# Interface replacements in a minibinder against a Toprim domain-containing protein

The target is a Toprim domain-containing protein from unclassified Candidatus Micrarchaeota.

Target sequence: MNAVERLRETGRLLRTLETRVIVVEGERDEAALRGIGINAPVIQATGSVERLVARVLRASRGRDKSVALLFDWDAEGRRKVRFFEARFRAEGESRVLDRVTPLRFKALLGVLFVEEASSKFSRITEEGMKWERRALIQSST

Starting binder sequence: SRLEKSRRRRREFELLEEAFSNFQRAHNRLARRPSERGRRRAERAARRARIAYRHFKAAGDELSS

Structure prediction before any mutation:
Amino acid sequence: MNAVERLRETGRLLRTLETRVIVVEGERDEAALRGIGINAPVIQATGSVERLVARVLRASRGRDKSVALLFDWDAEGRRKVRFFEARFRAEGESRVLDRVTPLRFKALLGVLFVEEASSKFSRITEEGMKWERRALIQSST
Amino acid sequence: SRLEKSRRRRREFELLEEAFSNFQRAHNRLARRPSERGRRRAERAARRARIAYRHFKAAGDELSS
Repeated sequence: MNAVERLRETGRLLRTLETRVIVVEGERDEAALRGIGINAPVIQATGSVERLVARVLRASRGRDKSVALLFDWDAEGRRKVRFFEARFRAEGESRVLDRVTPLRFKALLGVLFVEEASSKFSRITEEGMKWERRALIQSST
Repeated sequence: SRLEKSRRRRREFELLEEAFSNFQRAHNRLARRPSERGRRRAERAARRARIAYRHFKAAGDELSS
């Protein structure tokens, strides 16, 4: 994937995320998402897990939006994802959970921790500008 | 507010994305059919992309403060 294609795919990703209720681990993760221009509803994973799942489902239903879980891709984050999946299944809400977009977010931005998103996003745009400059120079000869 | 700055960041990214798409199209046309007119079009698209990038960077810097 070249730099312009990656930038275009990033734009598609952001447009999809904008249509979700997003769940993150904490304040720094939300700040990183706001730093890349995401204005979707964000819920921080605080309090008891039962209350958290209920809060997320209410937000999803009230806005008629799917849920994207943006937890860090370490052992703890994976455990949280599995817990949400099980609870959504038990509530008959498996279709509300968008499992694809978080994986796309990880792969495209190249993050292990969600809070890295702002710096990785900046790098994608910088690589796009580098590509543009190289292409222009080649065309000028 | 922070949400206003985030919305501006999003708008500036969308404009940047479009500017890169315009440049890529102009560059691809020039590659297929070399011409001085095509080169000037690609150069203008590149300048527009540079301007869009500066605005996008400025919106990002505002969010970081």

All structures and binding outcomes here are computed predictions, and experiments might show otherwise.

## The middle of helix 1 and the adjoining helix 2

Trial 1 makes the replacement E17I in binder helix 1. Versus the starting design, the first incumbent, this variant is probably the stronger binder. Glu17 lies against target Leu7 and forms a salt bridge with target Arg15. Isoleucine gives up the bridge and rests on target Leu7 and Arg8, while binder Ser21 gains a hydrogen bond to that same Arg8. A nonpolar side chain may suit this patch well enough to outweigh both the bridge and some packing lost by binder Arg9, Phe13 and Phe20. E17I is carried forward.

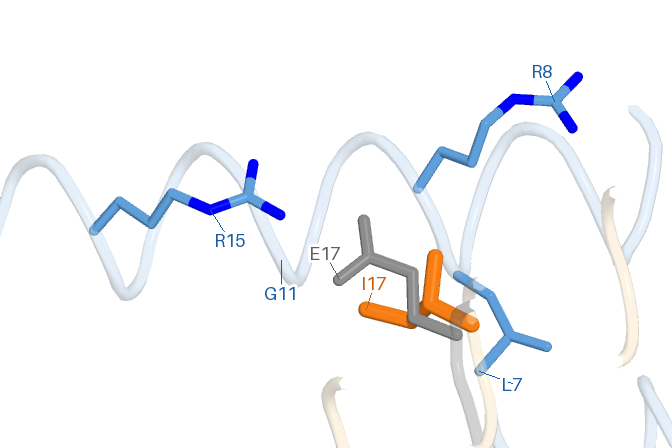
E17I, with the old side chain in gray, the new one in orange, and target Leu7, Arg8, Gly11 and Arg15 in blue. Dashes in these pictures mark polar contacts in a single prediction; the discussion ignores those that don't recur across predictions.

Trial 2 introduces F13Y, and binding is expected to decrease relative to the incumbent. Binder Phe13 sits among target Leu7, Thr10, Leu14, Phe121 and Thr125. Tyrosine keeps these neighbors and adds a hydrogen bond to the Leu7 backbone, which may not repay the cost of moving a hydroxyl out of water into a largely nonpolar site. Phe13 stays.

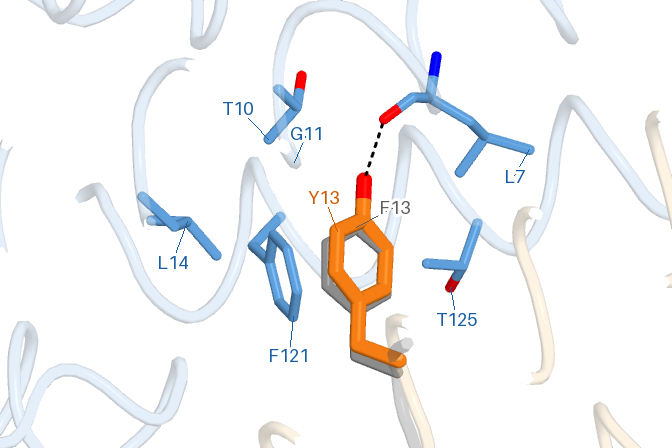
F13Y among target Leu7, Thr10, Leu14, Phe121 and Thr125.

In trial 3, the predicted effect of S21D on binding, judged against the incumbent, is a reduction. The hydrogen bond from binder Ser21 to target Arg8 becomes a salt bridge, and further contacts appear elsewhere. These apparent gains do not explain the result, and serine is retained.

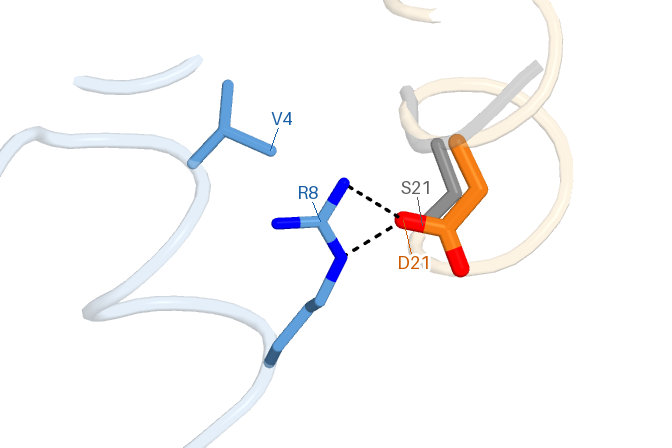
S21D beside target Val4 and Arg8.

Trial 4 tests K57V in helix 2, giving a variant that probably binds about as well as the incumbent. Binder Lys57 only grazes target Glu126, and valine makes no lasting contact, so little seems to be at stake here. The replacement is not adopted.

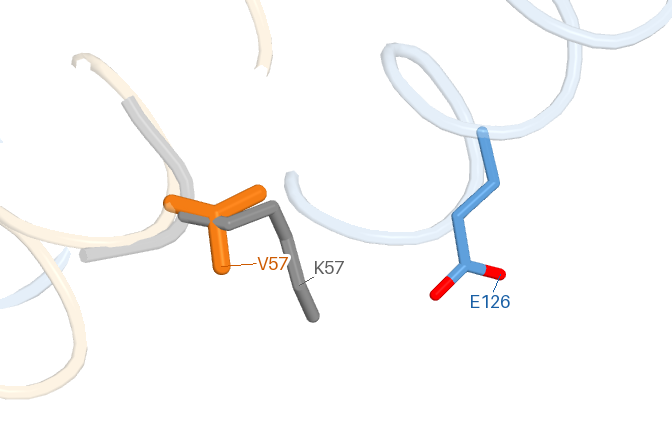
K57V near target Glu126.

With E14L in trial 5, binding is expected to fall far below that of the incumbent. Glu14, in binder helix 1, forms a salt bridge with target Arg15 that leucine cannot make. The variant cannot be placed reliably on the target, so its contacts are unknown, but this bridge may matter especially now that binder position 17 no longer supplies one. Glu14 is kept.

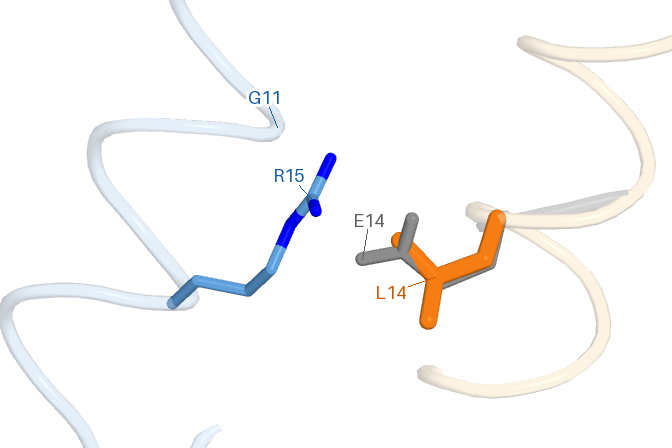
E14L with target Gly11 and Arg15.

## The binder's termini and the target segment from Arg34 to Asn39

Trial 6 combines S6R, early in helix 1, with S64N, at the end of helix 2. Their predicted effect on binding, judged against the incumbent, is a large improvement. Binder Ser6 hydrogen bonds to target Asn39 and to the backbone of target Arg34. Arginine keeps a bond to Asn39 and lies along target Arg34, Gly37 and Asn39, although this brings two positive charges close together. Binder Asn64 brushes target Gly35, whereas Ser64 has no stable partner. Broader coverage of this segment plausibly helps, but neither replacement can be credited alone. Both are carried forward.

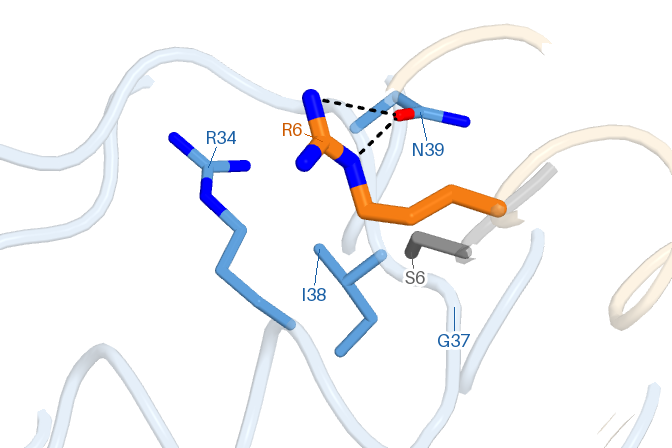
S6R beside target Arg34, Gly37, Ile38 and Asn39.

Trial 7 makes R6L, and versus the incumbent this variant is probably a much weaker binder. Leucine still rests on target Arg34 and Gly37 and removes the charge repulsion, but both it and binder Leu3 lose contact with target Asn39. The reach and hydrogen bonding of arginine appear to be worth more than its charge costs. Arg6 remains.

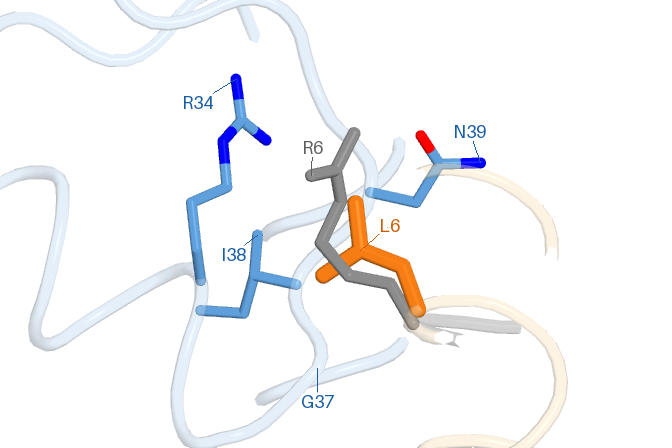
R6L beside target Arg34, Gly37, Ile38 and Asn39.

## The central pocket and the edges along helix 2

Once R39S is made in trial 8, binding is expected to decrease sharply relative to the incumbent. Arg39, in binder helix 2, has only a glancing contact with target Ser139, and serine has no persistent one. So small a change in contacts does not account for the size of the loss. Arg39 is retained.

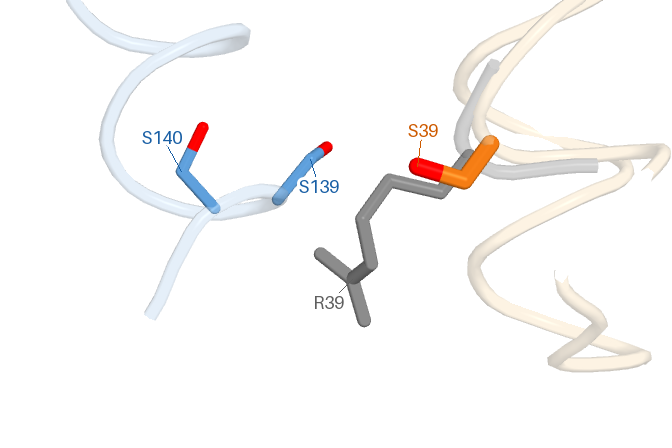
R39S near target Ser139 and Ser140.

In trial 9, the computed effect of F13M is a large reduction in binding against the incumbent. Methionine keeps target Leu14 and Phe121 but loses the ring's contacts with target Leu7, Thr10 and Thr125. Binder Leu3, Arg6 and Arg10 also lose some packing. Taken with the tyrosine result, this suggests that the pocket prefers a side chain that is both broad and nonpolar. Phe13 stays.

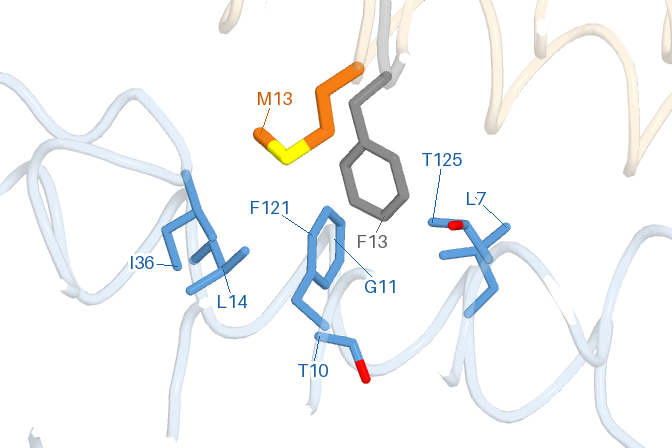
F13M among target Leu7, Thr10, Leu14, Phe121 and Thr125.

Trial 10 places A46H in helix 2, and the variant is probably a weaker binder than the incumbent. Binder Ala46 touches target Leu136. Histidine also reaches target Glu132, but the salt bridge between that glutamate and binder Arg50 disappears, perhaps because the ring crowds the pair. Alanine is kept.

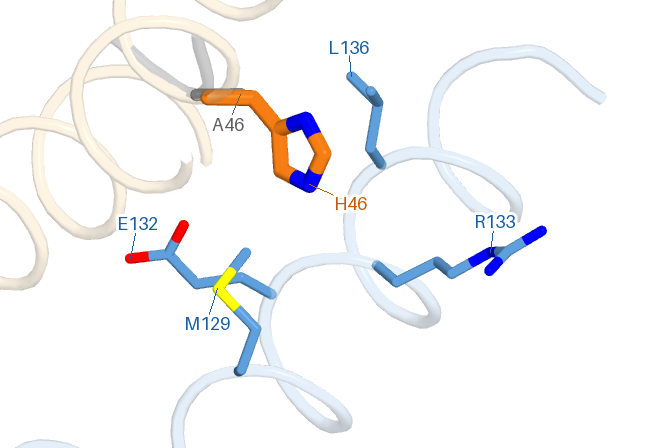
A46H with target Met129, Glu132, Arg133 and Leu136.

With N64F in trial 11, binding is expected to drop far below that of the incumbent. Phenylalanine sits more fully against target Gly35 than asparagine does, yet binder Arg6 loses its packing with target Gly37, and binder Phe23 with target Leu136. A bulky group at this end may shift how the whole binder sits. Asn64 remains.

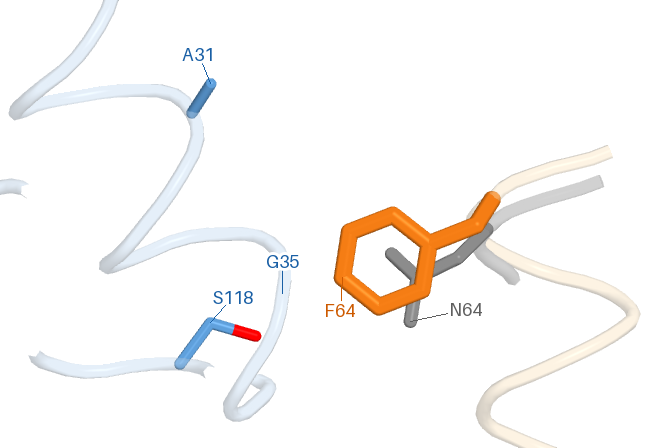
N64F near target Ala31, Gly35 and Ser118.

Trial 12 tests A46L, whose predicted effect on binding, judged against the incumbent, is a large reduction. Like histidine, leucine adds target Glu132 to the existing Leu136 contact, and binder Arg50 again loses its salt bridge. That two chemically different side chains share this loss points to bulk as the likely problem. Ala46 stays.

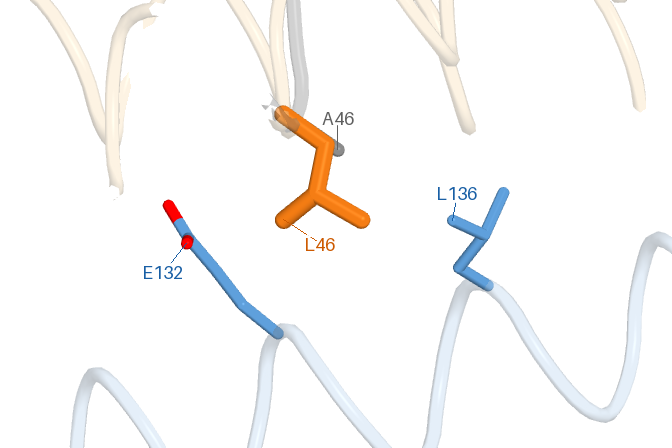
A46L against target Glu132 and Leu136.

## The length of helix 1 and its neighbors on helix 2

Trial 13 makes F23K, and versus the incumbent the variant is probably a far weaker binder. Binder Phe23 nestles against target Trp131, Glu132, Ala135 and Leu136. No dependable bound arrangement emerges with lysine. Although it could in principle pair with the glutamate, it is presumably a poor substitute for a ring on this mostly hydrophobic surface. Phe23 is retained.

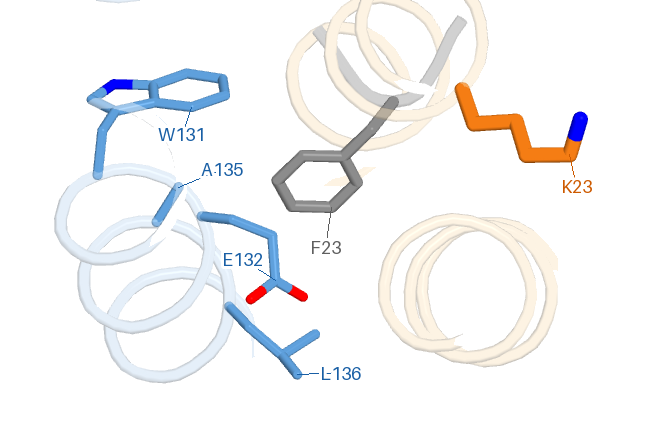
F23K, overlaid on the earlier design's pose, with target Trp131, Glu132, Ala135 and Leu136.

Once R9L is made in trial 14, binding is expected to increase relative to the incumbent. Binder Arg9 lies against target Gly37, whereas leucine meets target Ile36, a natural hydrophobic partner. Binder Arg10 also gains a hydrogen bond to the backbone of target Leu14, and binder Asn64 settles onto target Gly35. The benefit may come from both the nonpolar contact and these adjustments. R9L is carried forward.

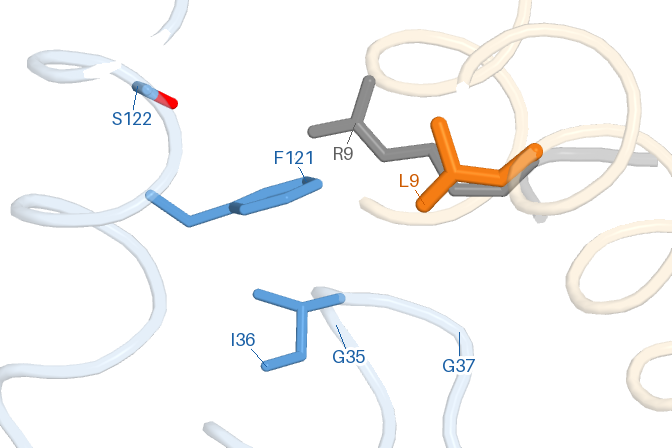
R9L near target Gly35, Ile36, Gly37 and Phe121.

Trial 15 pairs R10P with Q24W, and the modelled effect on binding is a large reduction against the incumbent. Binder Arg10 forms a salt bridge with target Glu18 and hydrogen bonds to the backbones of target Leu14 and Gly37. Proline keeps only packing against Gly37 and tends to disrupt helices. At binder position 24, tryptophan retains target Val4 and Trp131 and adds Asn2, but forfeits glutamine's hydrogen bond to target Arg8. Either replacement could contribute, and neither is kept.

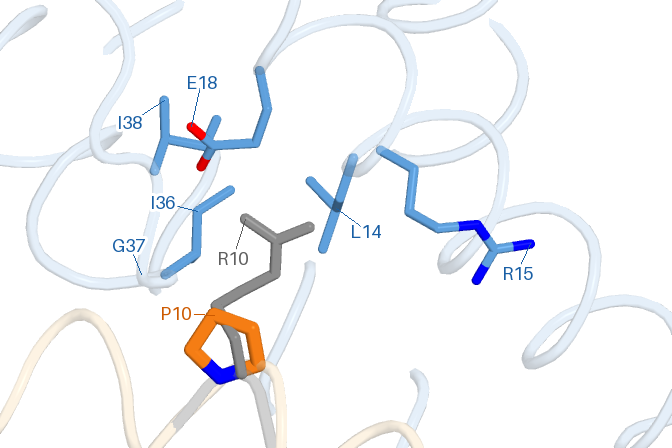
R10P with target Leu14, Arg15, Glu18 and Gly37.

Trial 16 combines R10P with F13V, giving what is probably a much weaker binder than the incumbent. Proline again removes the polar network of binder Arg10, while valine reaches only target Phe121 in the pocket that phenylalanine spans. Binder Leu3 and Arg6 lose packing on the target loop, and scattered new contacts apparently do not compensate. The two effects cannot be separated, and the incumbent stands.

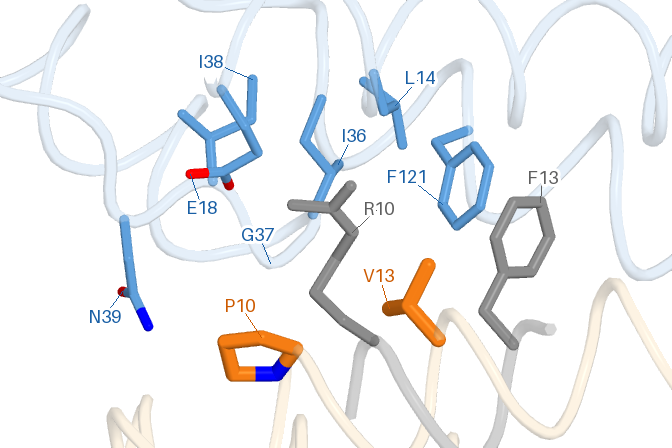
F13V and R10P with target Leu14, Glu18, Gly37 and Phe121.

With L16E and F56I together in trial 17, binding is expected to decrease greatly relative to the incumbent. Binder Leu16 and Phe56 converge from the two helices on target Thr125, and Phe56 also meets target Phe121. The variant's position on the target is uncertain. Adding a charge to this cluster, removing a ring, or both may be responsible. Neither replacement is adopted.

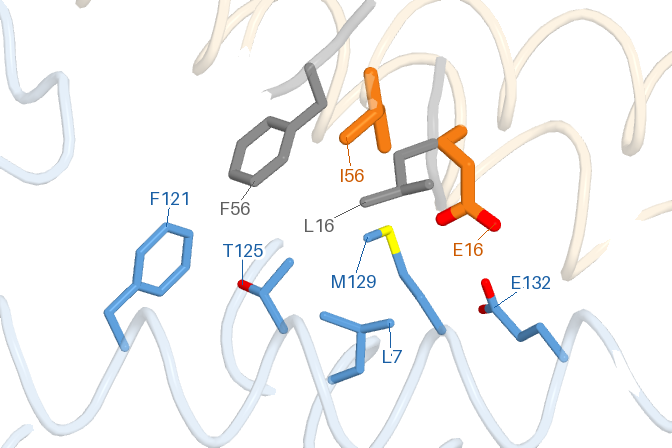
F56I and L16E with target Leu7, Phe121, Thr125 and Met129.

Trial 18 joins H27M with A46G, and the predicted effect on binding, judged against the incumbent, is roughly neutral. Methionine keeps histidine's contact with target Ala135 and trades a hydrogen bond to target Ser139 for packing against target Leu136. Glycine loses most of alanine's contact with target Glu132 and Leu136, while binder Arg39 gains hydrogen bonds to target Ser139 and the Leu136 backbone. Gains and losses may cancel, and the incumbent is unchanged.

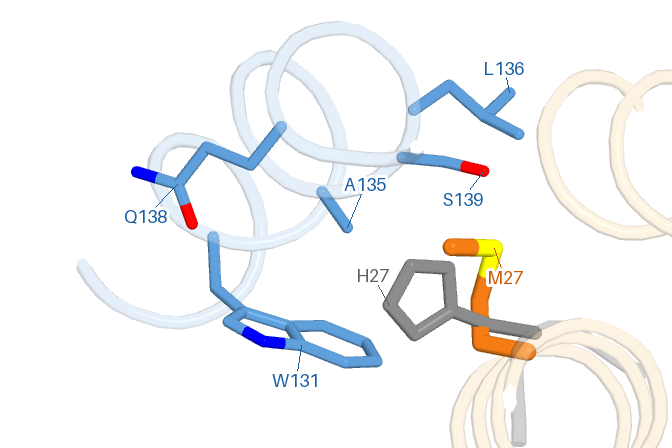
H27M with target Trp131, Ala135, Leu136 and Ser139.

## The whole interface

The best design of the series carries S6R, R9L, E17I and S64N, and is predicted to bind far better than the starting design.

Final binder sequence: SRLEKRRRLRREFELLIEAFSNFQRAHNRLARRPSERGRRRAERAARRARIAYRHFKAAGDELNS

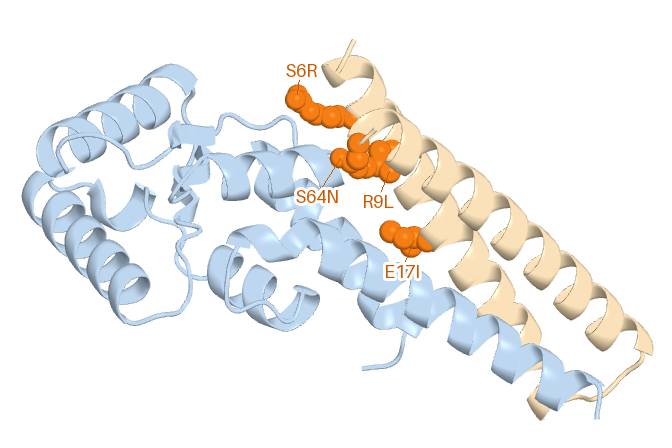
The final complex, with the target in pale blue, the binder in pale orange, and side chains that differ from the start as orange spheres.

The predictions favor a nonpolar stripe along binder helix 1: leucine at position 9 against target Ile36, isoleucine at 17 against target Leu7 and Arg8, and phenylalanines at 13, beside target Leu14 and Phe121, and at 23, beside target Trp131. Binder Leu16 and Phe56, tested only together, extend this surface, as do the untested Phe20 and Tyr53.

Around the stripe, the favored side chains are polar. Binder Arg6 reaches target Asn39, binder Glu14 pairs with target Arg15, binder Ser21 bonds to target Arg8, and binder Asn64 bonds to the backbone of target Gly35. Binder Arg10 pairs with target Glu18, though it is never varied alone, and binder Arg39 is preferred to serine for unclear reasons. Binder position 46 is best kept small, apparently leaving room for binder Arg50 to reach target Glu132.

The predictions disfavor a hydroxyl or a slimmer side chain at binder position 13, leucine at 6 or 14, aspartate at 21, lysine at 23, bulk at 46 or 64, and the combinations containing proline at 10. An added contact does not by itself signal stronger predicted binding, particularly when an existing interaction is lost with it.